Substitutions in a nanobody against the toxin CcdB

How can a binder hold a surface where small polar side chains lie among oily ones? At this site on CcdB, a bacterial toxin from Pseudomonadota, serines and threonines mingle with leucine, valine and proline across strands and loops. A nanobody has to cover the nonpolar patches while replacing the hydrogen bonds that the polar groups would otherwise make with water. Every structure and outcome described here is a computational prediction, not a measurement.

The target sequence is: MLRRSGAERRCARKHVYPNPSKTSKAHYPYLVNIQSPLLTDLATRLVIPLGKRSAFGGQAMQGVTPEIAFDGEELLLLTPQISSVSEKHLKNPAGSLAHLRDQIVGALDLAITGI

The starting nanobody is: QVQLQESGGGLVQAGGSLRLSCAASEHNDSIVAAGWFRQAPGKEREFVAAIRFFGGRTYYADSVKGRFTISRDNAKRTQYLQMSSLKPEDTAVYYCAASEIGLGVLGPEEYNYWGQGTQVTVSS

Folding the sequences together gives this model.
């Protein structure tokens, strides 16, 4: 059975959303959606918070929580805080980190496998 | 629509134990975290415990750490709060809650669904 052409699109997105959580957005202003486009039928999305250095700088780990520039801020990709959020609350992306895909995947590899 | 129902509350002597249960009326794939809050008379509702379903990470208020344990049975759509070494200060109405966001689990604003509450009374 032939694959549909959707495979090329699955690594292009890495959309960044404003954090919908009123209680955590002061520390995590954004979430990056790392969900594969092949899993769009799921009700939830895998996200990694982008945290302020002022709140999380003491928890930075080389390669695992890299510094990410977004919207004029230096933020940390808080890979160990990967979470699931209902897709209903992820609206109106503020941008994309598709250009940092390899760095994000590298951080995930380090967090999961140690390599 | 998901409805949450607590059970297991009651009267217990200080030092005793209770287990609260909270069952969801139906499956909801959008729920990603569950929590317990409590409210004593004249006080604001306060956070007690939470669990994120992805990864199973748990969170506790400082006042209950080491005494309370939250858990979840996904197959039964039920979360539990095991309460041990109970103190009169634990007397409150306990509410279960569920979140579709689950990122700021300490805040009641994070939660989309709430139970009606169950009374826990700890006598000295």
């Amino acid at each position: 059975m032939l694959r549909r052409s959707g495979a090329e699109r699955r690594c292009a997105r890495k959309h960044v959303y404003p954090n919908p959580s009123k209680t955590s957005k002061a520390h995590y202003p954004y979430l990056v959606n790392i969900q594969s486009p092949l899993l769009t039928d799921l009700a939830t999305r895998l996200v990694i918070p982008l945290g302020k250095r002022s709140a999380f700088g003491g928890q930075a780990m080389q390669g695992v929580t890299p510094e990410i520039a977004f919207d004029g801020e230096e933020l940390l990709l808080l890979t160990p805080q990967i979470s699931s959020v209902s897709e209903k609350h992820l609206k109106n992306p503020a941008g994309s980190l598709a250009h940092l895909r390899d760095q994000i995947v590298g951080a995930l590899d380090l967090a999961i496998t140690g390599i | 629509q998901v409805q949450l129902q607590e059970s297991g509350g009651g009267l217990v002597q200080a030092g005793g134990s209770l287990r609260l249960s909270c069952a969801a009326s139906e499956h909801n794939d959008s729920i990603v975290a569950a929590g317990w809050f409590r409210q004593a008379p004249g006080k604001e509702r306060e956070f007690v415990a939470a669990i994120r379903f992805f990864g199973g990470r748990t969170y506790y208020a400082d006042s209950v750490k080491g005494r309370f344990t939250i858990s979840r049975d996904n197959a039964k759509r039920t979360q539990y709060l095991q309460m041990s070494s109970l103190k009169p200060e634990d007397t409150a109405v306990y509410y279960c809650a569920a979140s579709e966001i689950g990122l700021g689990v300490l805040g009641p604003e994070e939660y989309n669904y709430w139970g009606q509450g169950t009374q826990v009374t700890v006598s000295s």

Residues are numbered sequentially along each chain, not by an antibody scheme. Each mutant is compared with its parent, the best design up to that point. Substitutions are always in the nanobody, mostly in its binding loops, CDR1, CDR2 and CDR3.

What does p.Ala34Val/p.Phe54Leu do? Ala34 in CDR1 has no steady target contact, while Phe54 in CDR2 rests against CcdB's Leu46, Ile82, Ser83 and Ser84. By the model, the mutant is about as likely to bind, and the parent stays. Val34 makes no steady contact either, and Leu54 keeps the same partners except Ile82, suggesting that this patch does not require an aromatic ring.

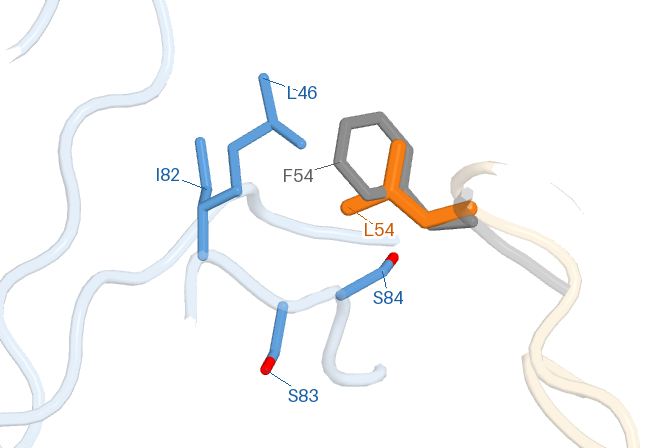
The p.Phe54Leu substitution beside target Leu46, Ile82, Ser83 and Ser84, with the old side chain gray, the new one orange and target residues blue. Dashes in these pictures mark polar contacts in a single prediction; the text counts only contacts that most of the models share.

What happens in CDR3 with p.Glu100Leu? Glu100 pairs its backbone with that of target Ser86, forms a salt bridge with Lys88 and hydrogen-bonds to His89. The model finds the mutant far less likely to bind and cannot place it reliably on CcdB. Leucine can make neither side-chain interaction, so this polar corner probably needs a polar partner.

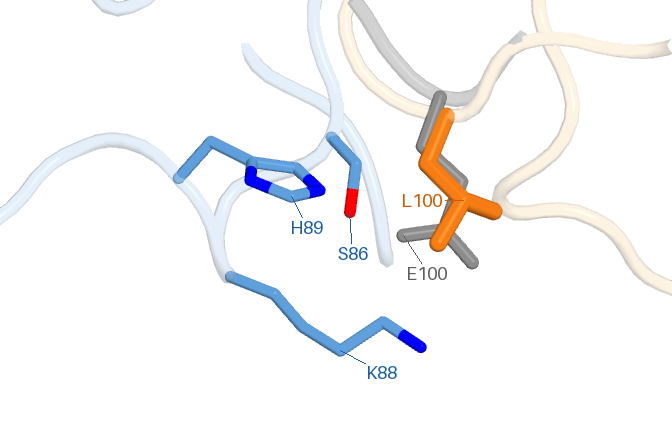
The p.Glu100Leu substitution, overlaid on the parent's pose, near target Ser86, Lys88 and His89.

How does p.Gly55Leu fare? Gly55 in CDR2 has no steady contact with CcdB. This mutant is more likely to bind, by the model, and becomes the parent. Leu55 just brushes target Ile82, and the nanobody's Val32 now also rests on Thr44. A little nonpolar cover may help, though so light a touch hardly explains the gain alone.

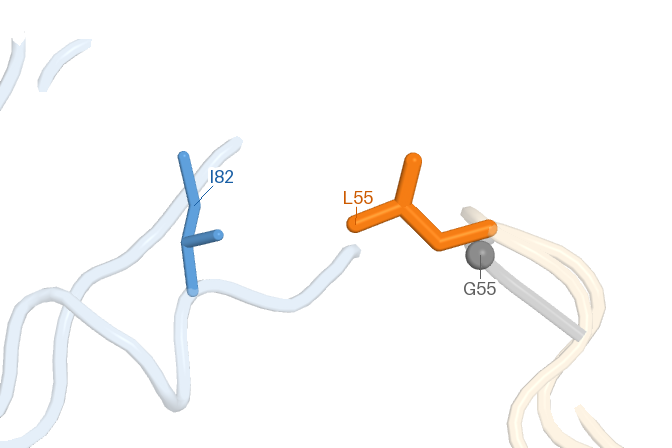
The p.Gly55Leu substitution beside target Ile82.

What follows from the isomer swap p.Ile101Leu? Ile101 in CDR3 lies against target Pro20, Ser21 and His89. Binding is predicted to be less likely. Leu101 meets the same residues, so the contacts offer no explanation; isoleucine's branch near the backbone may fit the space or steady the loop better.

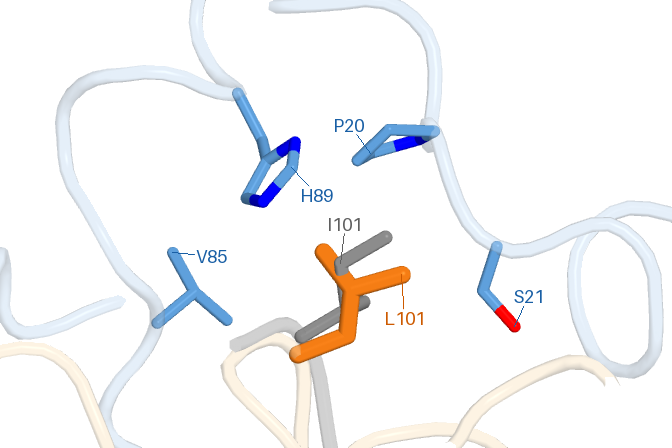
The p.Ile101Leu substitution among target Pro20, Ser21, Val85 and His89.

And p.Arg57Thr/p.Ile101Val/p.Leu103Ile? Arg57 in CDR2 hydrogen-bonds to the backbone of target Pro80, Ile101 sits as before, and Leu103 in CDR3 covers target Leu31 and Val85. By the model, this mutant is much less likely to bind. Thr57 has no steady contact, Val101 trades Ser21 for Val85, and Ile103 adds Ser21, while the nanobody's Phe54 leaves Ser83 and Ser84. Losing arginine's long reach is a plausible cause, but the three effects cannot be separated.

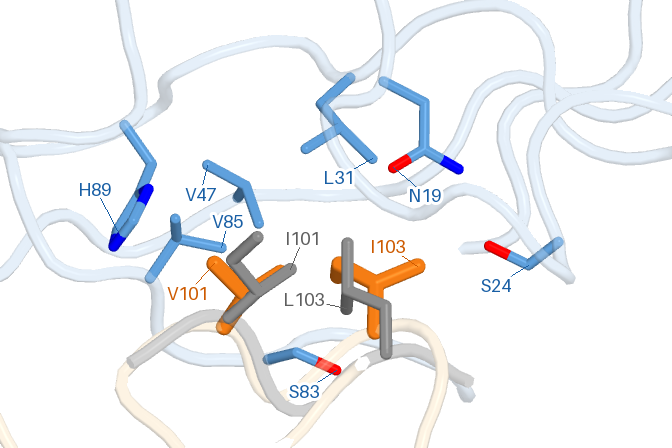
The p.Leu103Ile and p.Ile101Val substitutions with target residues including Leu31, Ser83, Val85 and His89.

What comes of p.Leu106Thr? Leu106 in CDR3 does not steadily touch the target. The modelled likelihood of binding is essentially unchanged, and the parent is kept. Thr106 grazes target Thr23, the backbone of the nanobody's Gly104 switches its hydrogen bond from Thr23 to Ser21, and its Glu109 and Glu110 lose Thr23. This edge of the interface seems to tolerate some rearrangement.

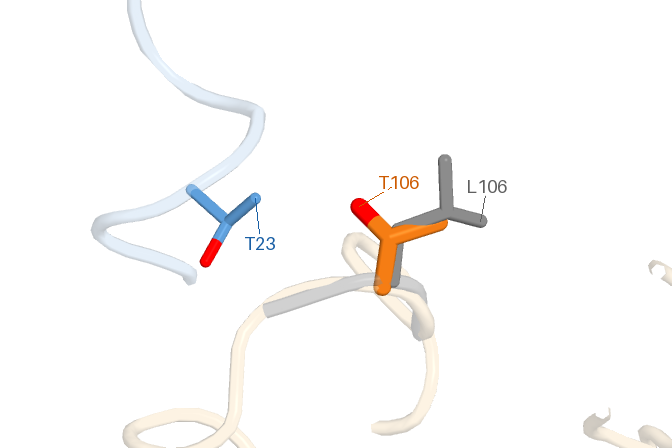
The p.Leu106Thr substitution beside target Thr23.

How does the interface respond to p.Asp29Leu/p.Val32Ile/p.Gly104Met? In CDR1, Asp29 skims target Ala43 and Thr44, and Val32 nestles against Thr44, Ser84 and Val85; in CDR3, Gly104 bonds through its backbone to Thr23. The mutant is far less likely to bind, by the model, which finds no dependable pose. Added bulk at 32 or 104 could crowd the interface, though no single substitution can be blamed.

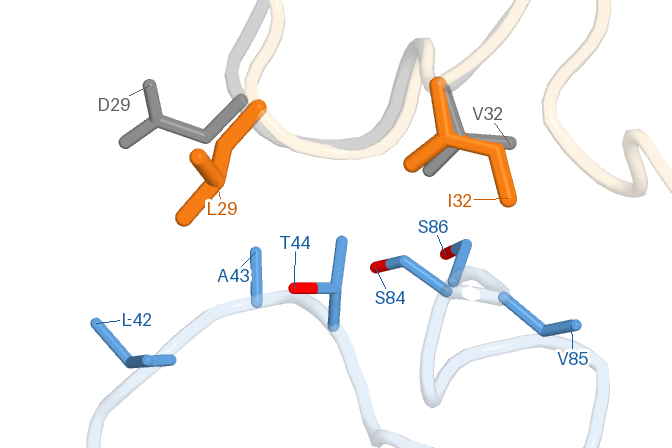
The p.Val32Ile and p.Asp29Leu substitutions, overlaid on the parent's pose, near target Ala43, Thr44, Ser84 and Val85.

What about p.Asp29Trp? Asp29 has only its glancing contact with target Ala43 and Thr44. The model rates the mutant less likely to bind. Trp29 touches the same pair just as lightly, so the large ring probably sacrifices a well-hydrated charge without finding a surface to cover.

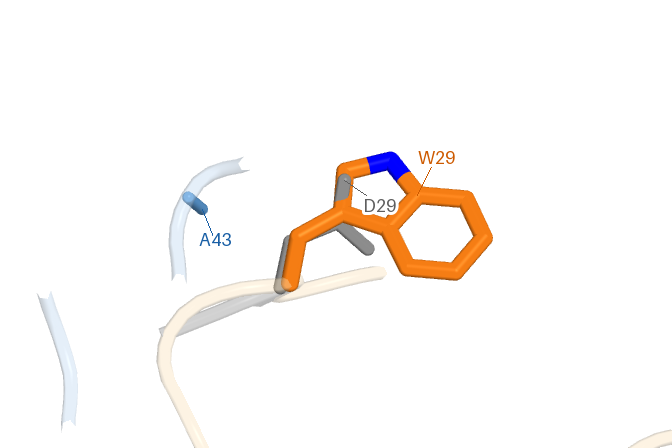
The p.Asp29Trp substitution beside target Ala43.

What does a charge do in p.Gly104Glu? Gly104 contributes its backbone hydrogen bond to target Thr23. Predicted binding becomes less likely. Glu104 presses against Thr23 and Ser24 without that bond, while the nanobody's Phe54 loses Ser84 and its Ile101 loses Ser21. A side chain here may push the loop out of position.

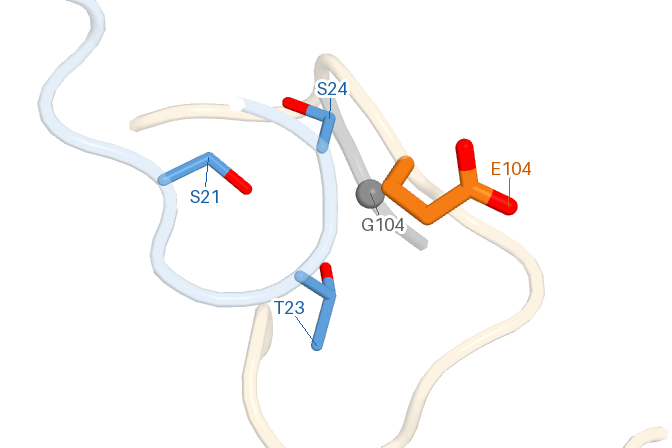
The p.Gly104Glu substitution near target Ser21, Thr23 and Ser24.

Where does p.Val32Leu/p.Gly107Ser lead? Val32 sits on target Thr44, Ser84 and Val85, and Gly107 in CDR3 lightly touches Thr23. By the model, binding is much less likely, and no convincing complex emerges. Both mutants that enlarge Val32 fail to settle on the target, hinting at a tight space, although each also replaces a glycine.

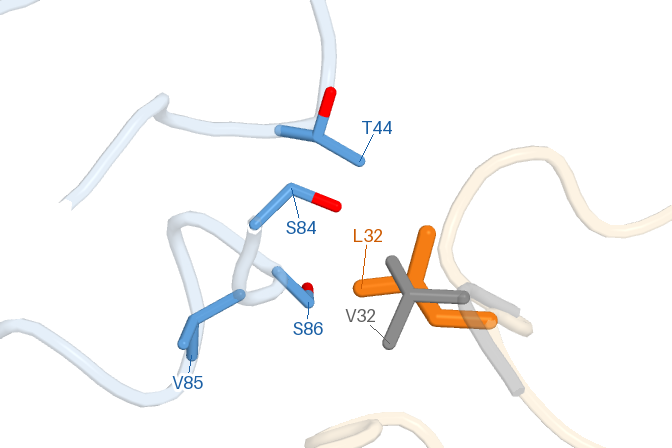
The p.Val32Leu substitution, overlaid on the parent's pose, near target Thr44, Ser84, Val85 and Ser86.

What is the effect of p.Ser30Thr/p.Gly104Asn? Ser30 in CDR1 hydrogen-bonds to target Ser86, and the Gly104 backbone to Thr23. This mutant is far less likely to bind, according to the model. Thr30 only grazes Ala43, Thr44 and Ser86. Asn104 does bond to Thr23, but the nanobody's Phe54 slips off Ser83 and Ser84, and its Ile101 off Ser21. The echo of Glu104 suggests that glycine's loss is costly, though Thr30 may contribute.

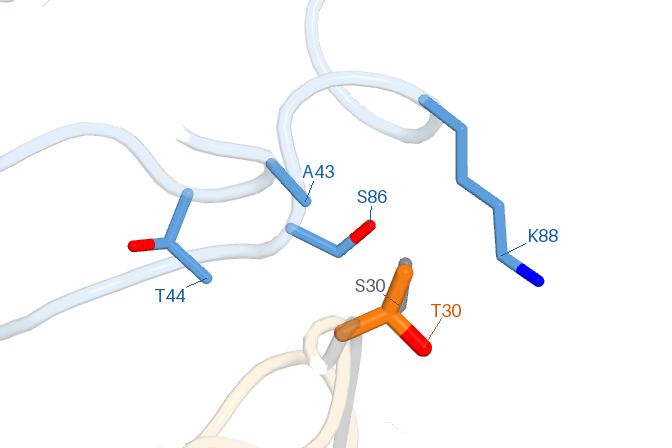
The p.Ser30Thr substitution near target Ala43, Thr44, Ser86 and Lys88.

How does p.Ser30Asn/p.Arg52Glu compare? Ser30 has its bond to target Ser86, and Arg52 in CDR2 has one to Ser83. The model judges the mutant more likely to bind, and it takes over as parent. Asn30 keeps the bond and also leans on Ser86, whereas Glu52 has no steady contact. The nanobody's Arg57 now bonds to the Ile82 backbone, its Gly102 pairs backbones with Ser84, and its Ile101 reaches Val85. These gains may outweigh Phe54 leaving Ser83 and Ser84 and Val32 leaving Val85, but neither substitution can be credited alone.

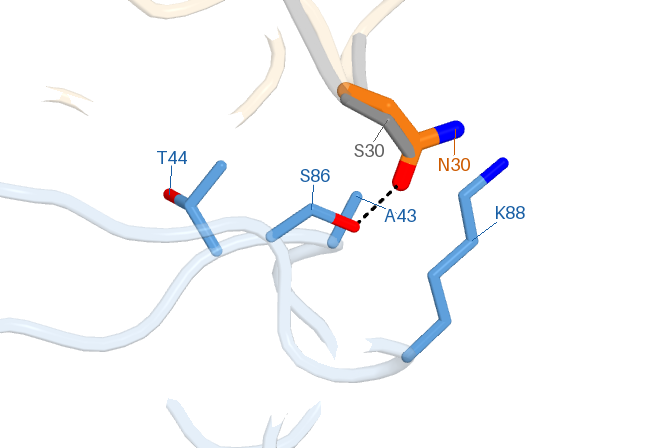
The p.Ser30Asn substitution near target Ala43, Thr44, Ser86 and Lys88.

What does p.Leu55Trp bring? Leu55 makes only slight contact with target Ile82. By the model, the mutant is much less likely to bind. Yet Trp55 lies against Ile82 and hydrogen-bonds to its backbone, so the contacts do not account for the drop. The position may suit a medium side chain better than either glycine or a bulky ring.

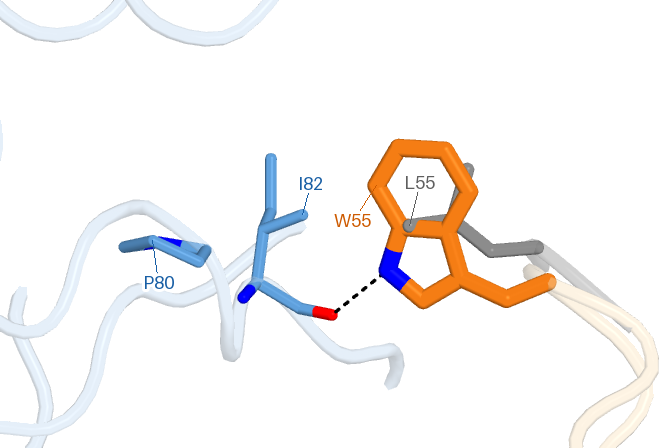
The p.Leu55Trp substitution beside target Pro80 and Ile82.

What difference does p.Gly107Ala make? Gly107 skims target Thr23. The mutant is neither more nor less likely to bind, by the model, so the parent remains. Ala107 settles against Thr23; there appears to be room for a methyl group but little reward for it.

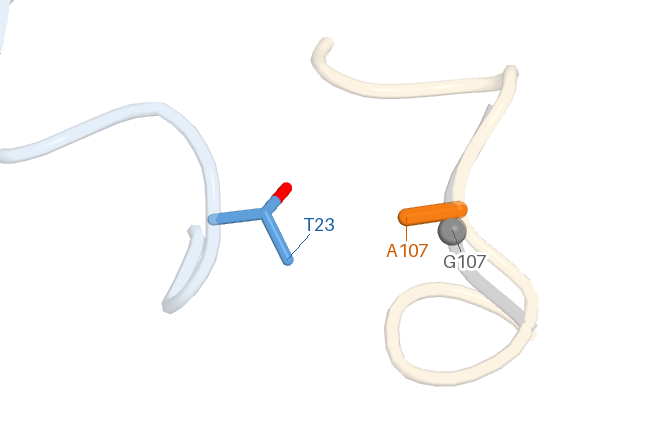
The p.Gly107Ala substitution beside target Thr23.

What happens with p.Asn30Gly/p.Phe54Leu/p.Glu100Asp? Asn30 bonds to and leans on target Ser86, Phe54 now covers Leu46 and Ile82, and Glu100 engages Ser86, Lys88 and His89. The prediction is that this mutant is more likely to bind, making it the new parent. Gly30 only brushes Ala43, Thr44 and Ser86, and Leu54 covers Leu46, Ser83 and Ser84. Asp100 gives up the salt bridge but keeps the bonds to the Ser86 backbone and His89, and nestles against both residues. The backbones of the nanobody's Gly102 and Gly107 gain bonds to Ser83 and Thr23, respectively. Smaller side chains may let the loops sit closer, though the gain belongs to the three together.

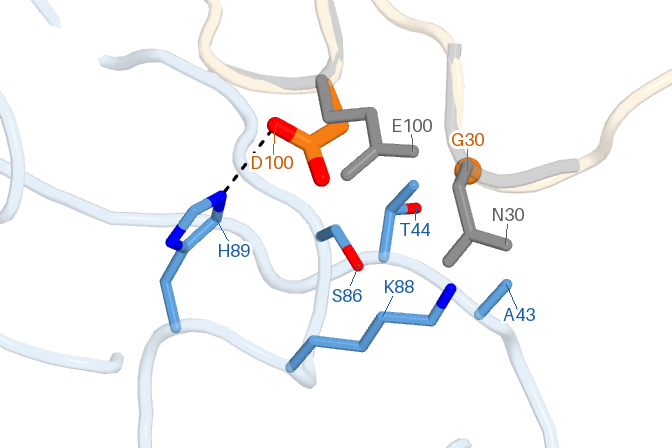
The p.Glu100Asp and p.Asn30Gly substitutions near target Ala43, Thr44, Ser86, Lys88 and His89.

And p.Leu54Trp/p.Asp100Ala? Leu54 rests on target Leu46, Ser83 and Ser84, while Asp100 holds Ser86 and His89. Binding becomes far less likely, by the model, with no trustworthy pose. Alanine cannot make the side-chain bond to His89, and tryptophan may overfill its patch; either could be responsible.

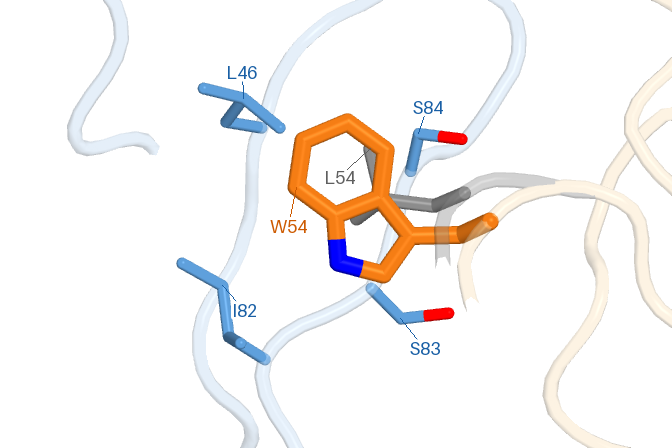
The p.Leu54Trp substitution, overlaid on the parent's pose, near target Leu46, Ile82, Ser83 and Ser84.

What does p.Asp100Ile/p.Gly102Leu do? Asp100 again holds target Ser86 and His89, and the backbone of Gly102 in CDR3 bonds to Ser83 and Ser84. The model finds this mutant much less likely to bind and cannot position it with confidence. As with leucine and alanine, a nonpolar residue at 100 leaves His89 without its partner, and Leu102 may also obstruct the close approach of the backbones.

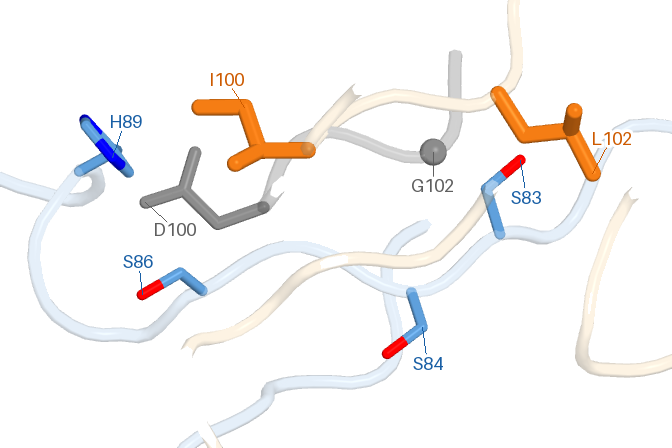
The p.Asp100Ile and p.Gly102Leu substitutions, overlaid on the parent's pose, near target Ser83, Ser84, Ser86 and His89.

The best design overall carries p.Ser30Gly/p.Arg52Glu/p.Phe54Leu/p.Gly55Leu/p.Glu100Asp relative to the start. By the model, it is far more likely to bind than the starting nanobody, and its interface is predicted with confidence.

Its sequence is: QVQLQESGGGLVQAGGSLRLSCAASEHNDGIVAAGWFRQAPGKEREFVAAIEFLLGRTYYADSVKGRFTISRDNAKRTQYLQMSSLKPEDTAVYYCAASDIGLGVLGPEEYNYWGQGTQVTVSS

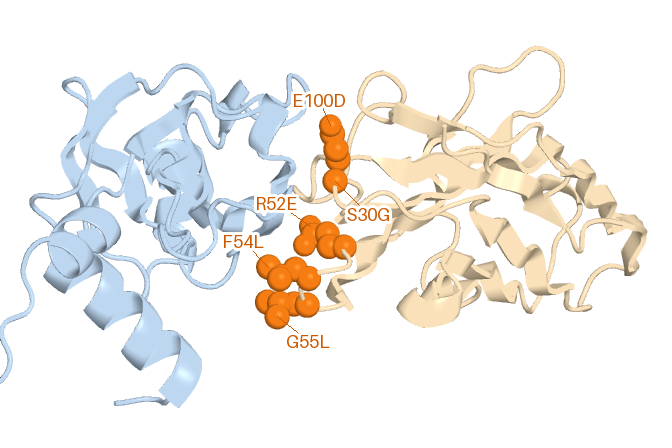
The final complex, with the target pale blue, the nanobody pale orange and side chains that differ from the start as orange spheres.

So what does CcdB want from a binder? The predictions favor a CDR3 that lies close along the target strand from Ser83 to Ser86, with backbone hydrogen bonds from positions 100 and 102. They favor an acidic side chain at 100 to meet target His89, while the salt bridge to Lys88 appears dispensable. Glycine is preferred at 104 and is the safe choice at 102. Arg57 reaches the target backbone at Pro80 and Ile82, and Glu110 bonds to the loop from Ser21 to Thr23.

For nonpolar cover, the predictions favor moderate side chains: Val32 on target Thr44 and Ser84, Leu54 on Leu46, Leu55 near Ile82, Ile101 on Pro20 and His89, and Leu103 on Leu31 and Val85. They disfavor a nonpolar residue at 100, leucine at 101 and tryptophan at 29 or 55. Extra bulk at 32 or 102 and tryptophan at 54 also look risky, although these appear only alongside other substitutions.